The target is the transcription elongation factor Spt5 from Thermoproteota, possibly just one domain of it. The site considered here takes in a stretch of β-strand, the helices on either side and some proline-containing loops. The binder was a 69-residue minibinder.

Target sequence: METQKRSTRFYAIRTTAGQEINVALLIENRVKASKLDIRSIIVPPGIKGYIILEAPGLHIVYEAIRDIKHVKGQAPGLVSFDDVERALVPKPVIEGLSPGDTVEIIAGPFRGMKATVVRVELAKNEVVLNILESSFPLQITVPGDYVKLVKKKE

Starting binder: MKRKFKVAAFLNEKGEIEAYIRAEVDEEDEFQLPSEEALKLAELMIKEYGASLYEAEIEDNKIKLKKLN

The predicted pose of the binder on its target:
Amino acid sequence: METQKRSTRFYAIRTTAGQEINVALLIENRVKASKLDIRSIIVPPGIKGYIILEAPGLHIVYEAIRDIKHVKGQAPGLVSFDDVERALVPKPVIEGLSPGDTVEIIAGPFRGMKATVVRVELAKNEVVLNILESSFPLQITVPGDYVKLVKKKE
Amino acid sequence: MKRKFKVAAFLNEKGEIEAYIRAEVDEEDEFQLPSEEALKLAELMIKEYGASLYEAEIEDNKIKLKKLN
């Protein structure tokens, strides 16, 4: 994969915590109405008080957020693509897993099967699973990216 | 005017949006599409965070979602 040239930049916008979605929707309305060149609007999971706008320049961001309720201003500094990726892809999937959670295996020889988390090995990015859909009890260890959460234990 | 676009979104147990990224815009929207990087991030939200793809429509500063698939 070639090193990609960015024609746009990502800008973090401070908001009142809990108002991120409302701010994003108000900006979406303005972008459409004023035909602003905002390429994407991102509300990251797990982070409160911020949204991210993708635009070719800061002046476009400023127009998009002008007089929007609950906007506290632009956060200082530029946000790199890697920072945006980390904000959207939370800490390793396995950090959100707890013993007792139900996952689906999405890669490897057990693909398509559901399992219960036995324990999480964060340092190795591995998860120990009990396969409950097999005809016999089976405990396996898979890489953390081989699973997706289906249901939290609650 | 009716505004439809697609989002990758995660909803809380109350059905409210907790996180989203615009995945594409309606054909009627002549603005620049999200970058390939932003679209890839939307896919990661679906795969890694449990987000789903929705068709979004904004009316009176409220959003209506229709799950796609």
């Amino acid at each position: 994969m070639e090193t990609q040239k960015r024609s746009t930049r990502f800008y973090a916008i401070r908001t009142t915590a809990g108002q991120e979605i409302n701010v994003a929707l108000l900006i979406e309305n303005r972008v459409k109405a004023s035909k602003l060149d905002i390429r994407s609007i991102i509300v990251p999971p797990g982070i409160k008080g911020y949204i991210i706008l993708e635009a070719p320049g800061l002046h476009i961001v400023y127009e998009a957020i002008r007089d929007i309720k609950h906007v506290k201003g632009q956060a200082p500094g530029l946000v790199s693509f890697d920072d945006v990726e980390r904000a959207l892809v939370p800490k390793p999937v396995i950090e959100g897993l707890s013993p007792g959670d139900t996952v689906e295996i999405i890669a490897g020889p057990f693909r398509g099967m559901k399992a219960t988390v036995v324990r999480v090995e964060l340092a190795k990015n591995e998860v120990v699973l009990n396969i409950l859909e097999s005809s016999f009890p089976l405990q396996i260890t898979v890489p953390g990216d081989y699973v997706k959460l289906v249901k939290k234990k609650e | 005017m009716k505004r439809k676009f697609k989002v990758a979104a995660f909803l809380n147990e109350k059905g409210e949006i907790e996180a989203y990224i615009r995945a594409e815009v309606d054909e009627e929207d002549e603005f620049q599409l999200p970058s390939e990087e932003a679209l890839k991030l939307a896919e990661l939200m679906i795969k890694e965070y449990g987000a789903s793809l929705y068709e979004a429509e904004i009316e009176d500063n409220k959003i209506k979602l229709k799950k796609l698939n």

Every structure and outcome below came from a prediction, not from an experiment. Each step made one or more mutations in the reference, meaning the best design up to that point. Mutated residues always belong to the binder. The starting design, which the model could not place on the target with confidence, was the first reference.

Step 1 made Arg22→Phe + Ser35→Ala + Ala38→Ser, and the variant ranked lower than the reference. The mutations lay in the binder's second strand, a loop and the first helix, respectively. Neither design had a reliable placement, so no contact could account for the drop.

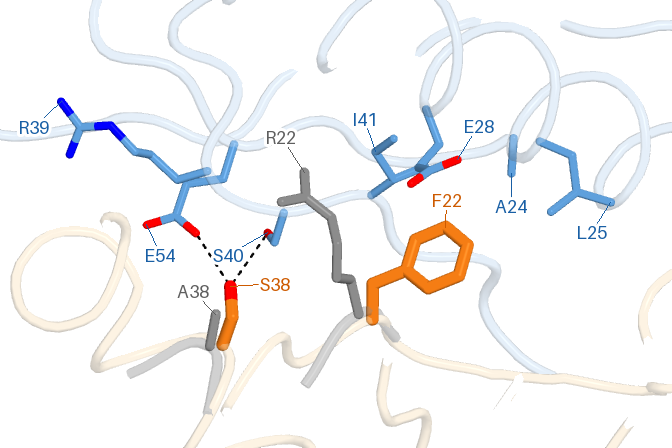
Arg22→Phe and Ala38→Ser near target Glu28, Arg39, Ser40 and Glu54, with old side chains in gray, new ones in orange and target residues in blue. Dashes in these pictures mark polar contacts in a single prediction; some don't hold up in repeat predictions, and the text doesn't count them.

Ile17→Tyr + Pro34→Asp + Glu37→Val, in step 2, was disfavored by the calculation. It changed two loop residues and removed a charge from the first helix. The binding mode remained uncertain, leaving the cause unknown.

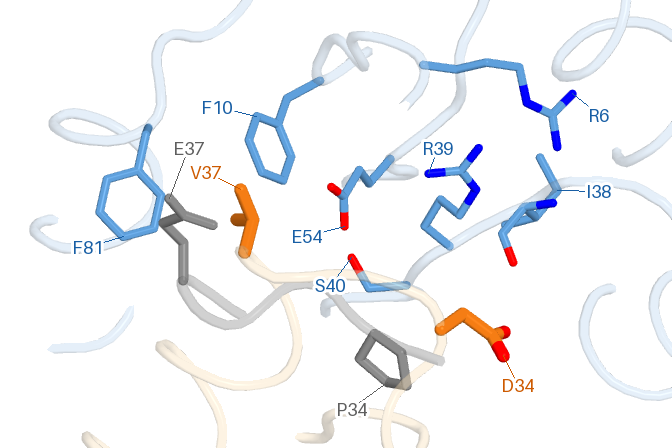
Glu37→Val and Pro34→Asp, with target Arg6, Phe10, Arg39, Glu54 and Phe81.

Step 3 tried Tyr20→Asn + Glu37→Ile, which was expected to give a weaker binder. The second strand lost an aromatic ring and the first helix gained a branched hydrophobic residue, but again there was no dependable interface to interpret. The starting design remained the reference.

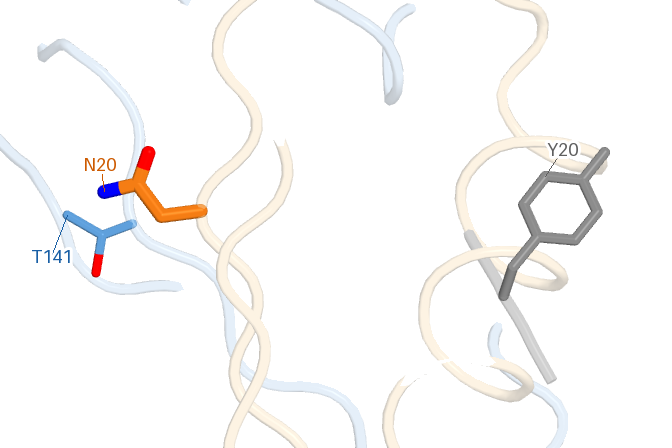
Tyr20→Asn and target Thr141, with the old binder overlaid on the new pose.

In step 4, Met45→Phe was expected to enhance affinity greatly. The model now placed the binder with confidence, and Phe45, in the first helix, rested against target Pro45 and Leu88. A rigid, flat ring probably filled the space between those nonpolar side chains better than flexible methionine.

In this pose the binder's second strand paired with the target's strand, through a backbone hydrogen bond between binder Tyr20 and target Val43, while the first helix covered the hydrophobic surface alongside. This variant became the reference.

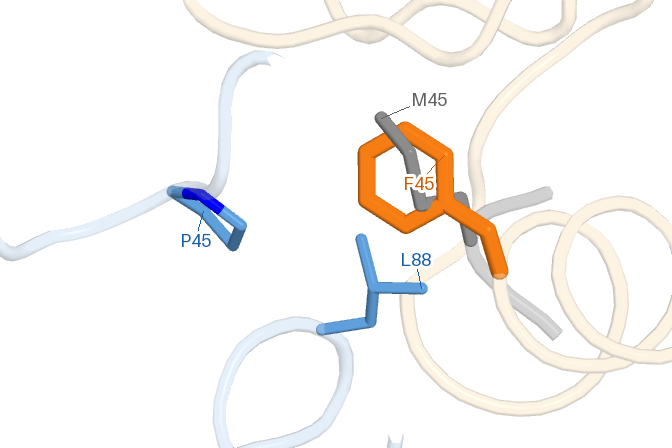
Met45→Phe beside target Pro45 and Leu88.

Step 5 made Tyr20→Met + Ala23→Leu, both in the second strand, and ranked higher. Tyr20 had lain against target Ile21, Ala24 and Val43 and hydrogen-bonded to target Glu28. Met20 kept the Ile21 and Val43 contacts and the backbone bond, but gave up the others. Ala23 had made no lasting contact, and Leu23 only grazed target Arg39.

Elsewhere, binder Asp29 lost a salt bridge to target Lys32, Asn61 a hydrogen bond to target Asn29, and Phe45 its contact with target Pro45. These losses hardly explained an improvement, and neither mutation could be credited alone. Both were carried into the new reference.

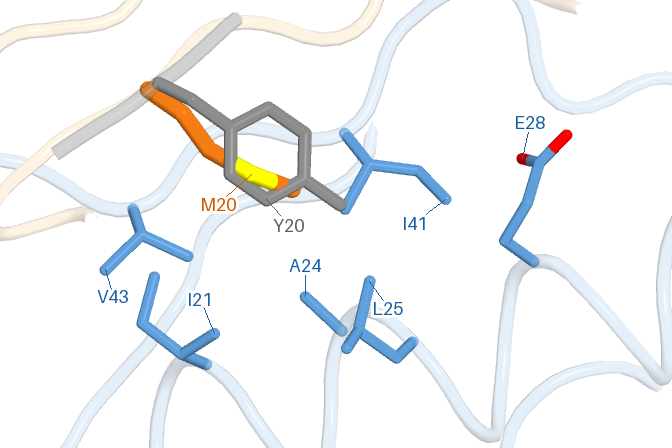
Tyr20→Met among target Ile21, Ala24, Glu28 and Val43.

Ile17→Val, in step 6, was expected to leave affinity about unchanged. This loop residue leaned on target Ile21 in both versions, so the extra carbon of isoleucine seemed dispensable. Binder Glu37 also picked up a contact with target Thr8. The reference kept Ile17.

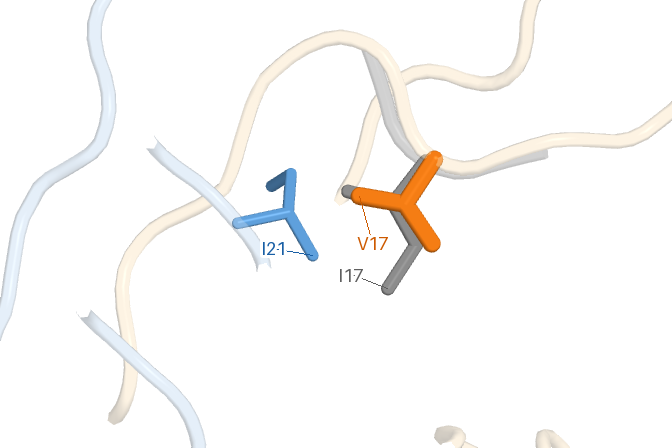
Ile17→Val next to target Ile21.

Step 7 tested Glu24→Ser, which the calculation neither favored nor disfavored. Neither side chain at this second-strand position engaged the target consistently, which probably explains why the charge could go. Binder Glu37 again reached target Thr8 and Phe45 regained target Pro45, without evident benefit. The mutation was not kept.

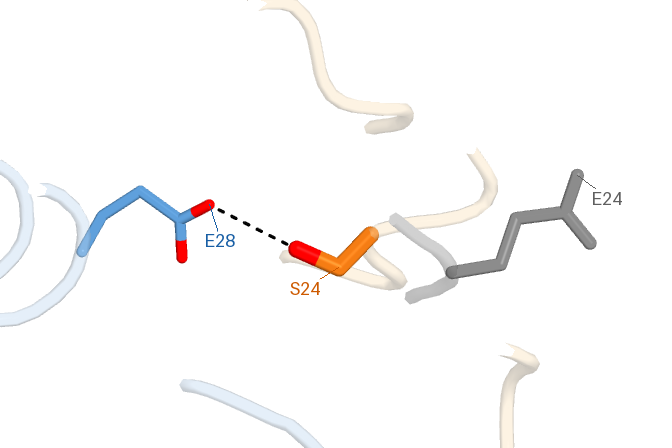
Glu24→Ser, shown with target Glu28.

Met20→Tyr + Leu44→Lys, in step 8, was expected to reduce affinity. Tyr20 recovered its contact with target Ala24 and kept the strand pairing. In the first helix, Leu44 had lain against target Glu85, and Lys44 formed a salt bridge with it instead. Binder Arg22 and Gln32 gained hydrogen bonds to the target backbone, but binder Glu48 and Tyr49 lost contact with target Val89 and Pro45, respectively.

An exposed salt bridge often gains little because water competes for both charges, and it may not have repaid the looser packing along the helix. With two mutations present, that was only an inference. The reference stood.

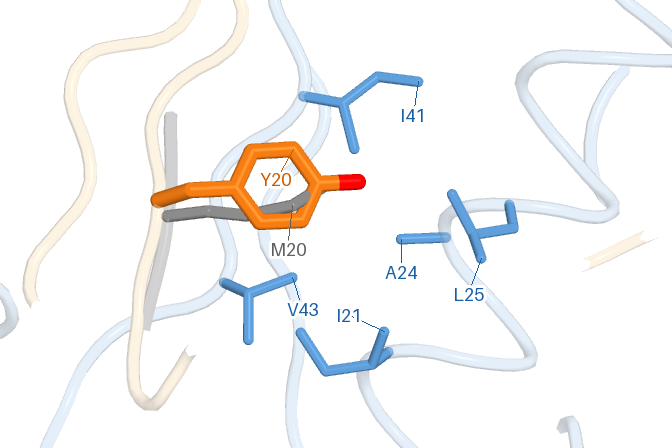
Met20→Tyr with target Ile21, Ala24, Leu25 and Val43.

With Glu13→Asp in step 9, the design ranked about level with the reference and did not replace it. This loop position stayed clear of the target with either acid. The contact between binder Glu37 and target Thr8 appeared once more, suggesting that it came and went with little consequence.

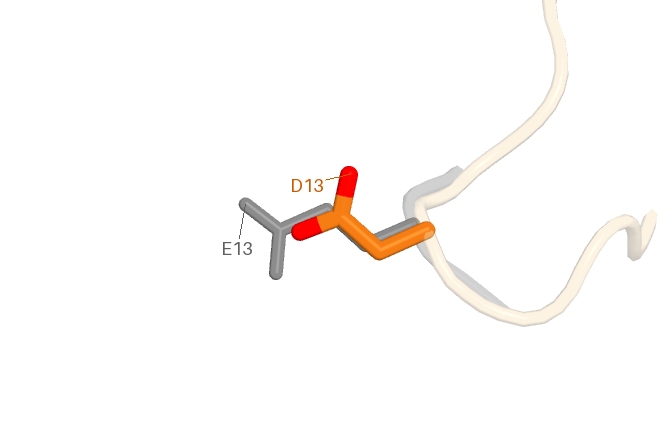
Glu13→Asp, with no target residue near enough to draw.

Step 10 introduced Ala19→Gln, and the result was expected to be a weaker binder. Ala19, in the second strand, sat against target Pro45, and glutamine touched both Pro44 and Pro45 of the target. More contact was evidently not enough. A long polar side chain may have been crowded there, or partly stripped of water beside rings that offer it no hydrogen bond. Alanine was retained.

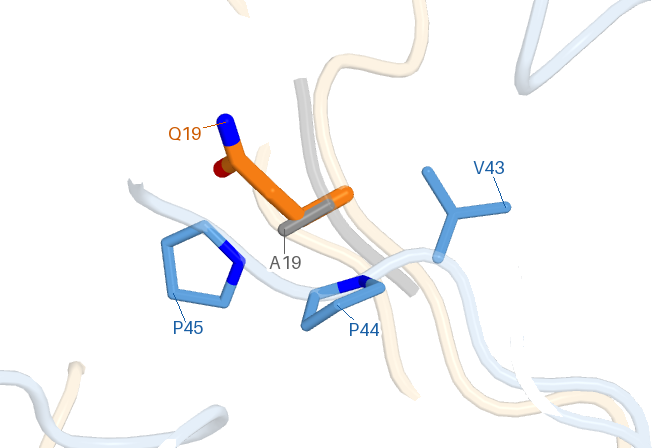
Ala19→Gln against target Val43, Pro44 and Pro45.

Step 11 combined Ala19→Lys + Gln32→Asn + Glu37→Asp and was disfavored by the calculation. Lys19 still met target Pro45 but brought its positive charge near target Lys48. Loop residue 32 only brushed the target in either form. Asp37, like the glutamate before it, lay against target Phe10 and Phe81 and close to the similarly charged target Glu54.

Binder Lys4 gained a hydrogen bond with target Lys32 and Phe45 touched target Pro45, while binder Ile58 came away from target Leu25 and Glu28. Bulk and repulsion at position 19 were plausible causes, though not isolated ones. None of the mutations was kept.

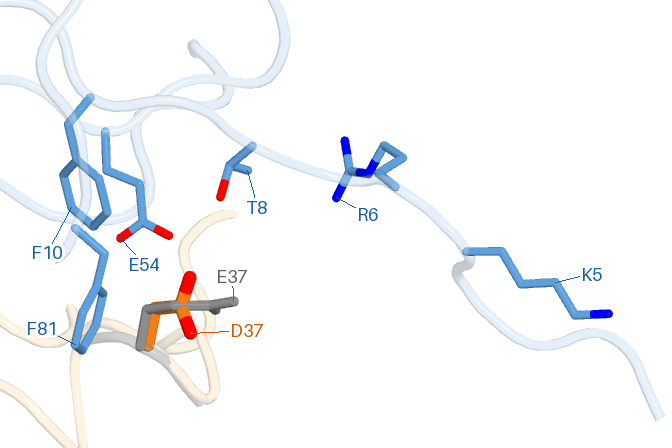
Glu37→Asp with target Thr8, Phe10, Glu54 and Phe81.

Ser35→His, in step 12, ranked lower. The loop serine had hydrogen-bonded to target Glu54, whereas histidine lay against target Arg39 instead. Binder Arg3 also lost its contact with target Lys32, and binder Arg22 ended up near that same positive charge. A small hydroxyl group seemed better suited to reaching the carboxylate, and Ser35 stayed.

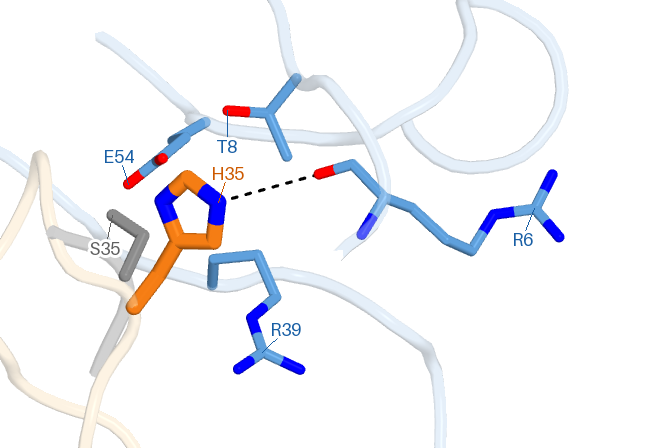
Ser35→His near target Arg39 and Glu54.

In step 13, Ala38→His was expected to reduce affinity sharply. Ala38, in the first helix, had only skimmed target Ser40 and Glu54. Histidine pressed against target Ser40 and hydrogen-bonded to the backbone of target Arg39, as binder Arg22 now did too.

However, binder Glu37 lost target Phe10, and Phe45 gave up target Leu88 while regaining target Pro45. The ring probably acted as a wedge, shifting the helix off its hydrophobic partners. The reference was unchanged.

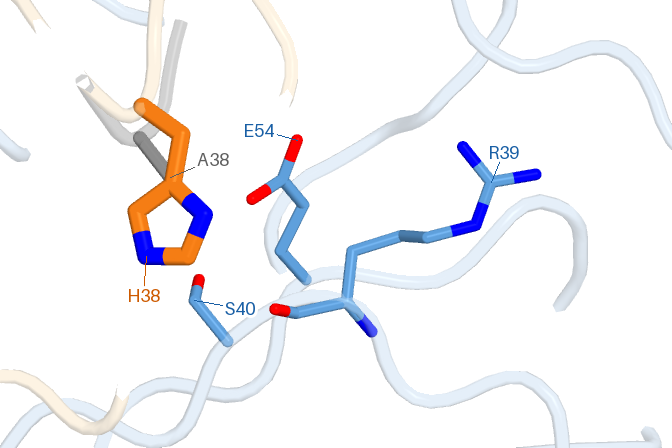
Ala38→His beside target Arg39, Ser40 and Glu54.

Step 14 made Ile21→Arg + Leu41→Tyr and ranked far lower. Binder Ile21, in the second strand, had contacted target Ile42 and Leu88. Binder Leu41, in the first helix, had nestled among target Phe10, Phe81, Val84, Glu85 and Leu88. After the mutations, the model could no longer settle on a binding mode. A buried charge, an oversized ring or both could have disrupted this greasy core, and the variant was dropped.

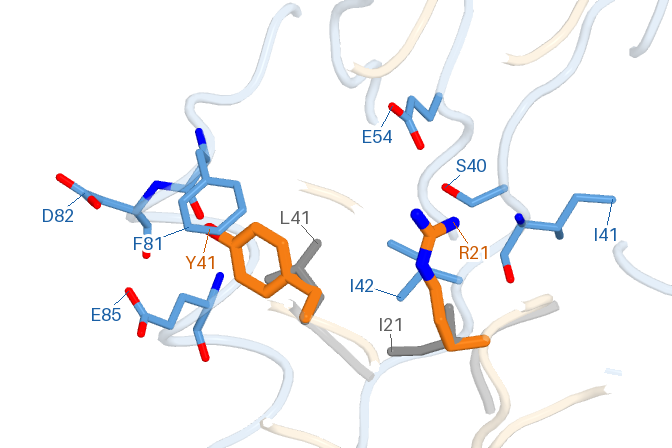
Leu41→Tyr and Ile21→Arg overlaid on the earlier design's pose, with target Ile42, Phe81 and Glu85.

Glu18→Val + Ala19→Leu + Val25→Tyr, all in the second strand, made up step 15 and was strongly disfavored by the calculation. Position 18 remained marginal, and Leu19 touched target Pro45 as alanine had. Tyr25 reached target Lys32, where valine had only grazed target Glu28.

Binder Ile21 and Leu41 both lost target Leu88, and binder Leu44 shifted onto it from target Glu85. New contacts from binder Gln32 and Phe45 apparently did not compensate. Added bulk may have displaced the core, which would fit the earlier results at position 19, although no single mutation could be blamed. The reference held.

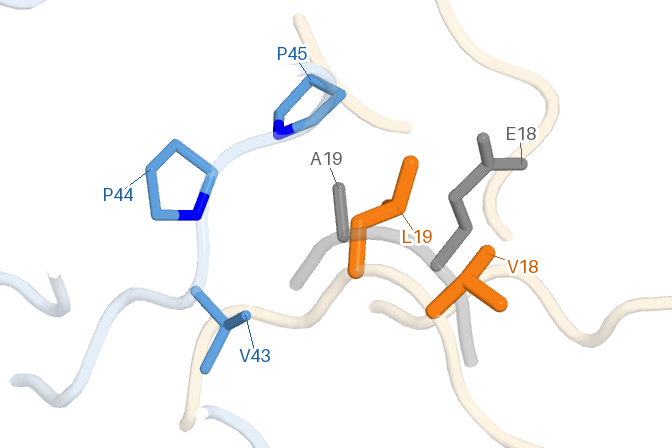
Ala19→Leu and Glu18→Val along target Val43, Pro44 and Pro45.

Step 16 brought together Phe10→Tyr + Met20→Tyr + Glu24→Ser, which was expected to be a stronger binder. Binder positions 10, in the first strand, and 24 made no persistent target contact before or after. Tyr20 kept both the backbone bond and the side-chain contact with target Val43, but no longer touched target Ile21.

Binder Arg22 gained a hydrogen bond to the backbone of target Arg39, Phe45 recovered target Pro45 and Tyr49 reached target Val89, while Ile58 lost target Glu28. The binder may have seated better overall. Glu24→Ser had been neutral alone and Met20→Tyr had appeared in a lower-ranked pair, so the gain could only be assigned to the combination. All three were kept.

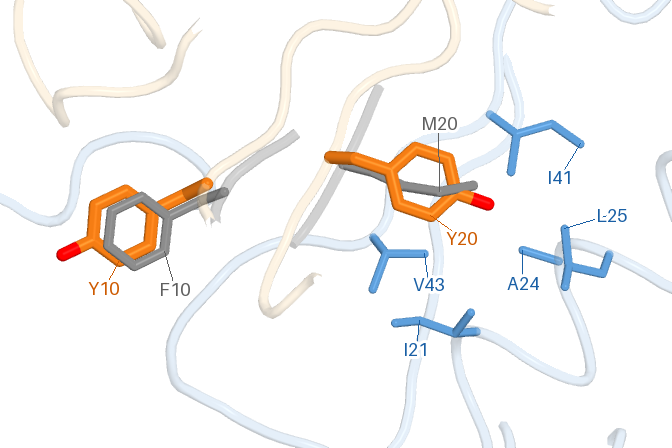
Met20→Tyr and Phe10→Tyr, with target Ile21, Ala24, Leu25 and Val43.

That design was the best overall, ranking far above the start with a confidently predicted interface. Its net mutations were Phe10→Tyr + Ala23→Leu + Glu24→Ser + Met45→Phe, since position 20 had returned to tyrosine.

Final binder: MKRKFKVAAYLNEKGEIEAYIRLSVDEEDEFQLPSEEALKLAELFIKEYGASLYEAEIEDNKIKLKKLN

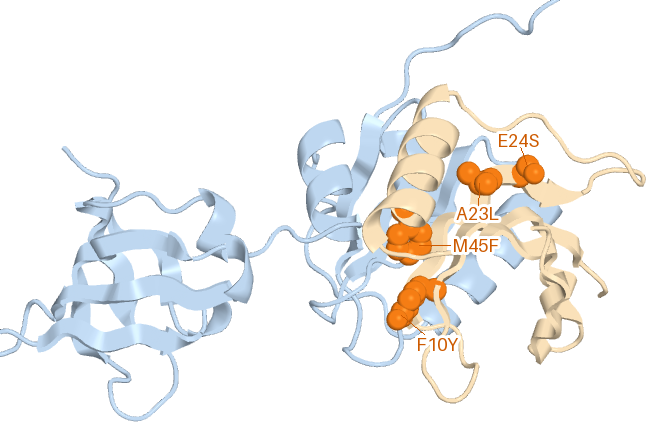
The final complex, with the target in pale blue, the binder in pale orange and the side chains that differ from the start as orange spheres.

For this target, the predictions favored a binder strand paired with the target's strand and a helix covering the neighboring hydrophobic patch. Binder Tyr20 and Arg22 made the backbone bonds to target Val43 and Ile41. Position 20 accommodated methionine or tyrosine, and Arg22 added a salt bridge to target Glu28.

The favored core had aliphatic Ile21 and Leu41 on the binder, against target Ile42, Phe10, Phe81 and Leu88. Binder Phe45, between target Pro45 and Leu88, gave the clearest single gain, with Leu44 and Tyr49 extending the packing toward target Val89 and Pro90. Small residues were preferred at binder positions 19 and 38, and serine at 35 for its hydrogen bond to target Glu54, while positions 13, 17 and 24 tolerated the changes tried.

The calculations argued against enlarging those small residues, putting charge and bulk into the core, or accepting a new polar contact at the cost of hydrophobic packing along the helix.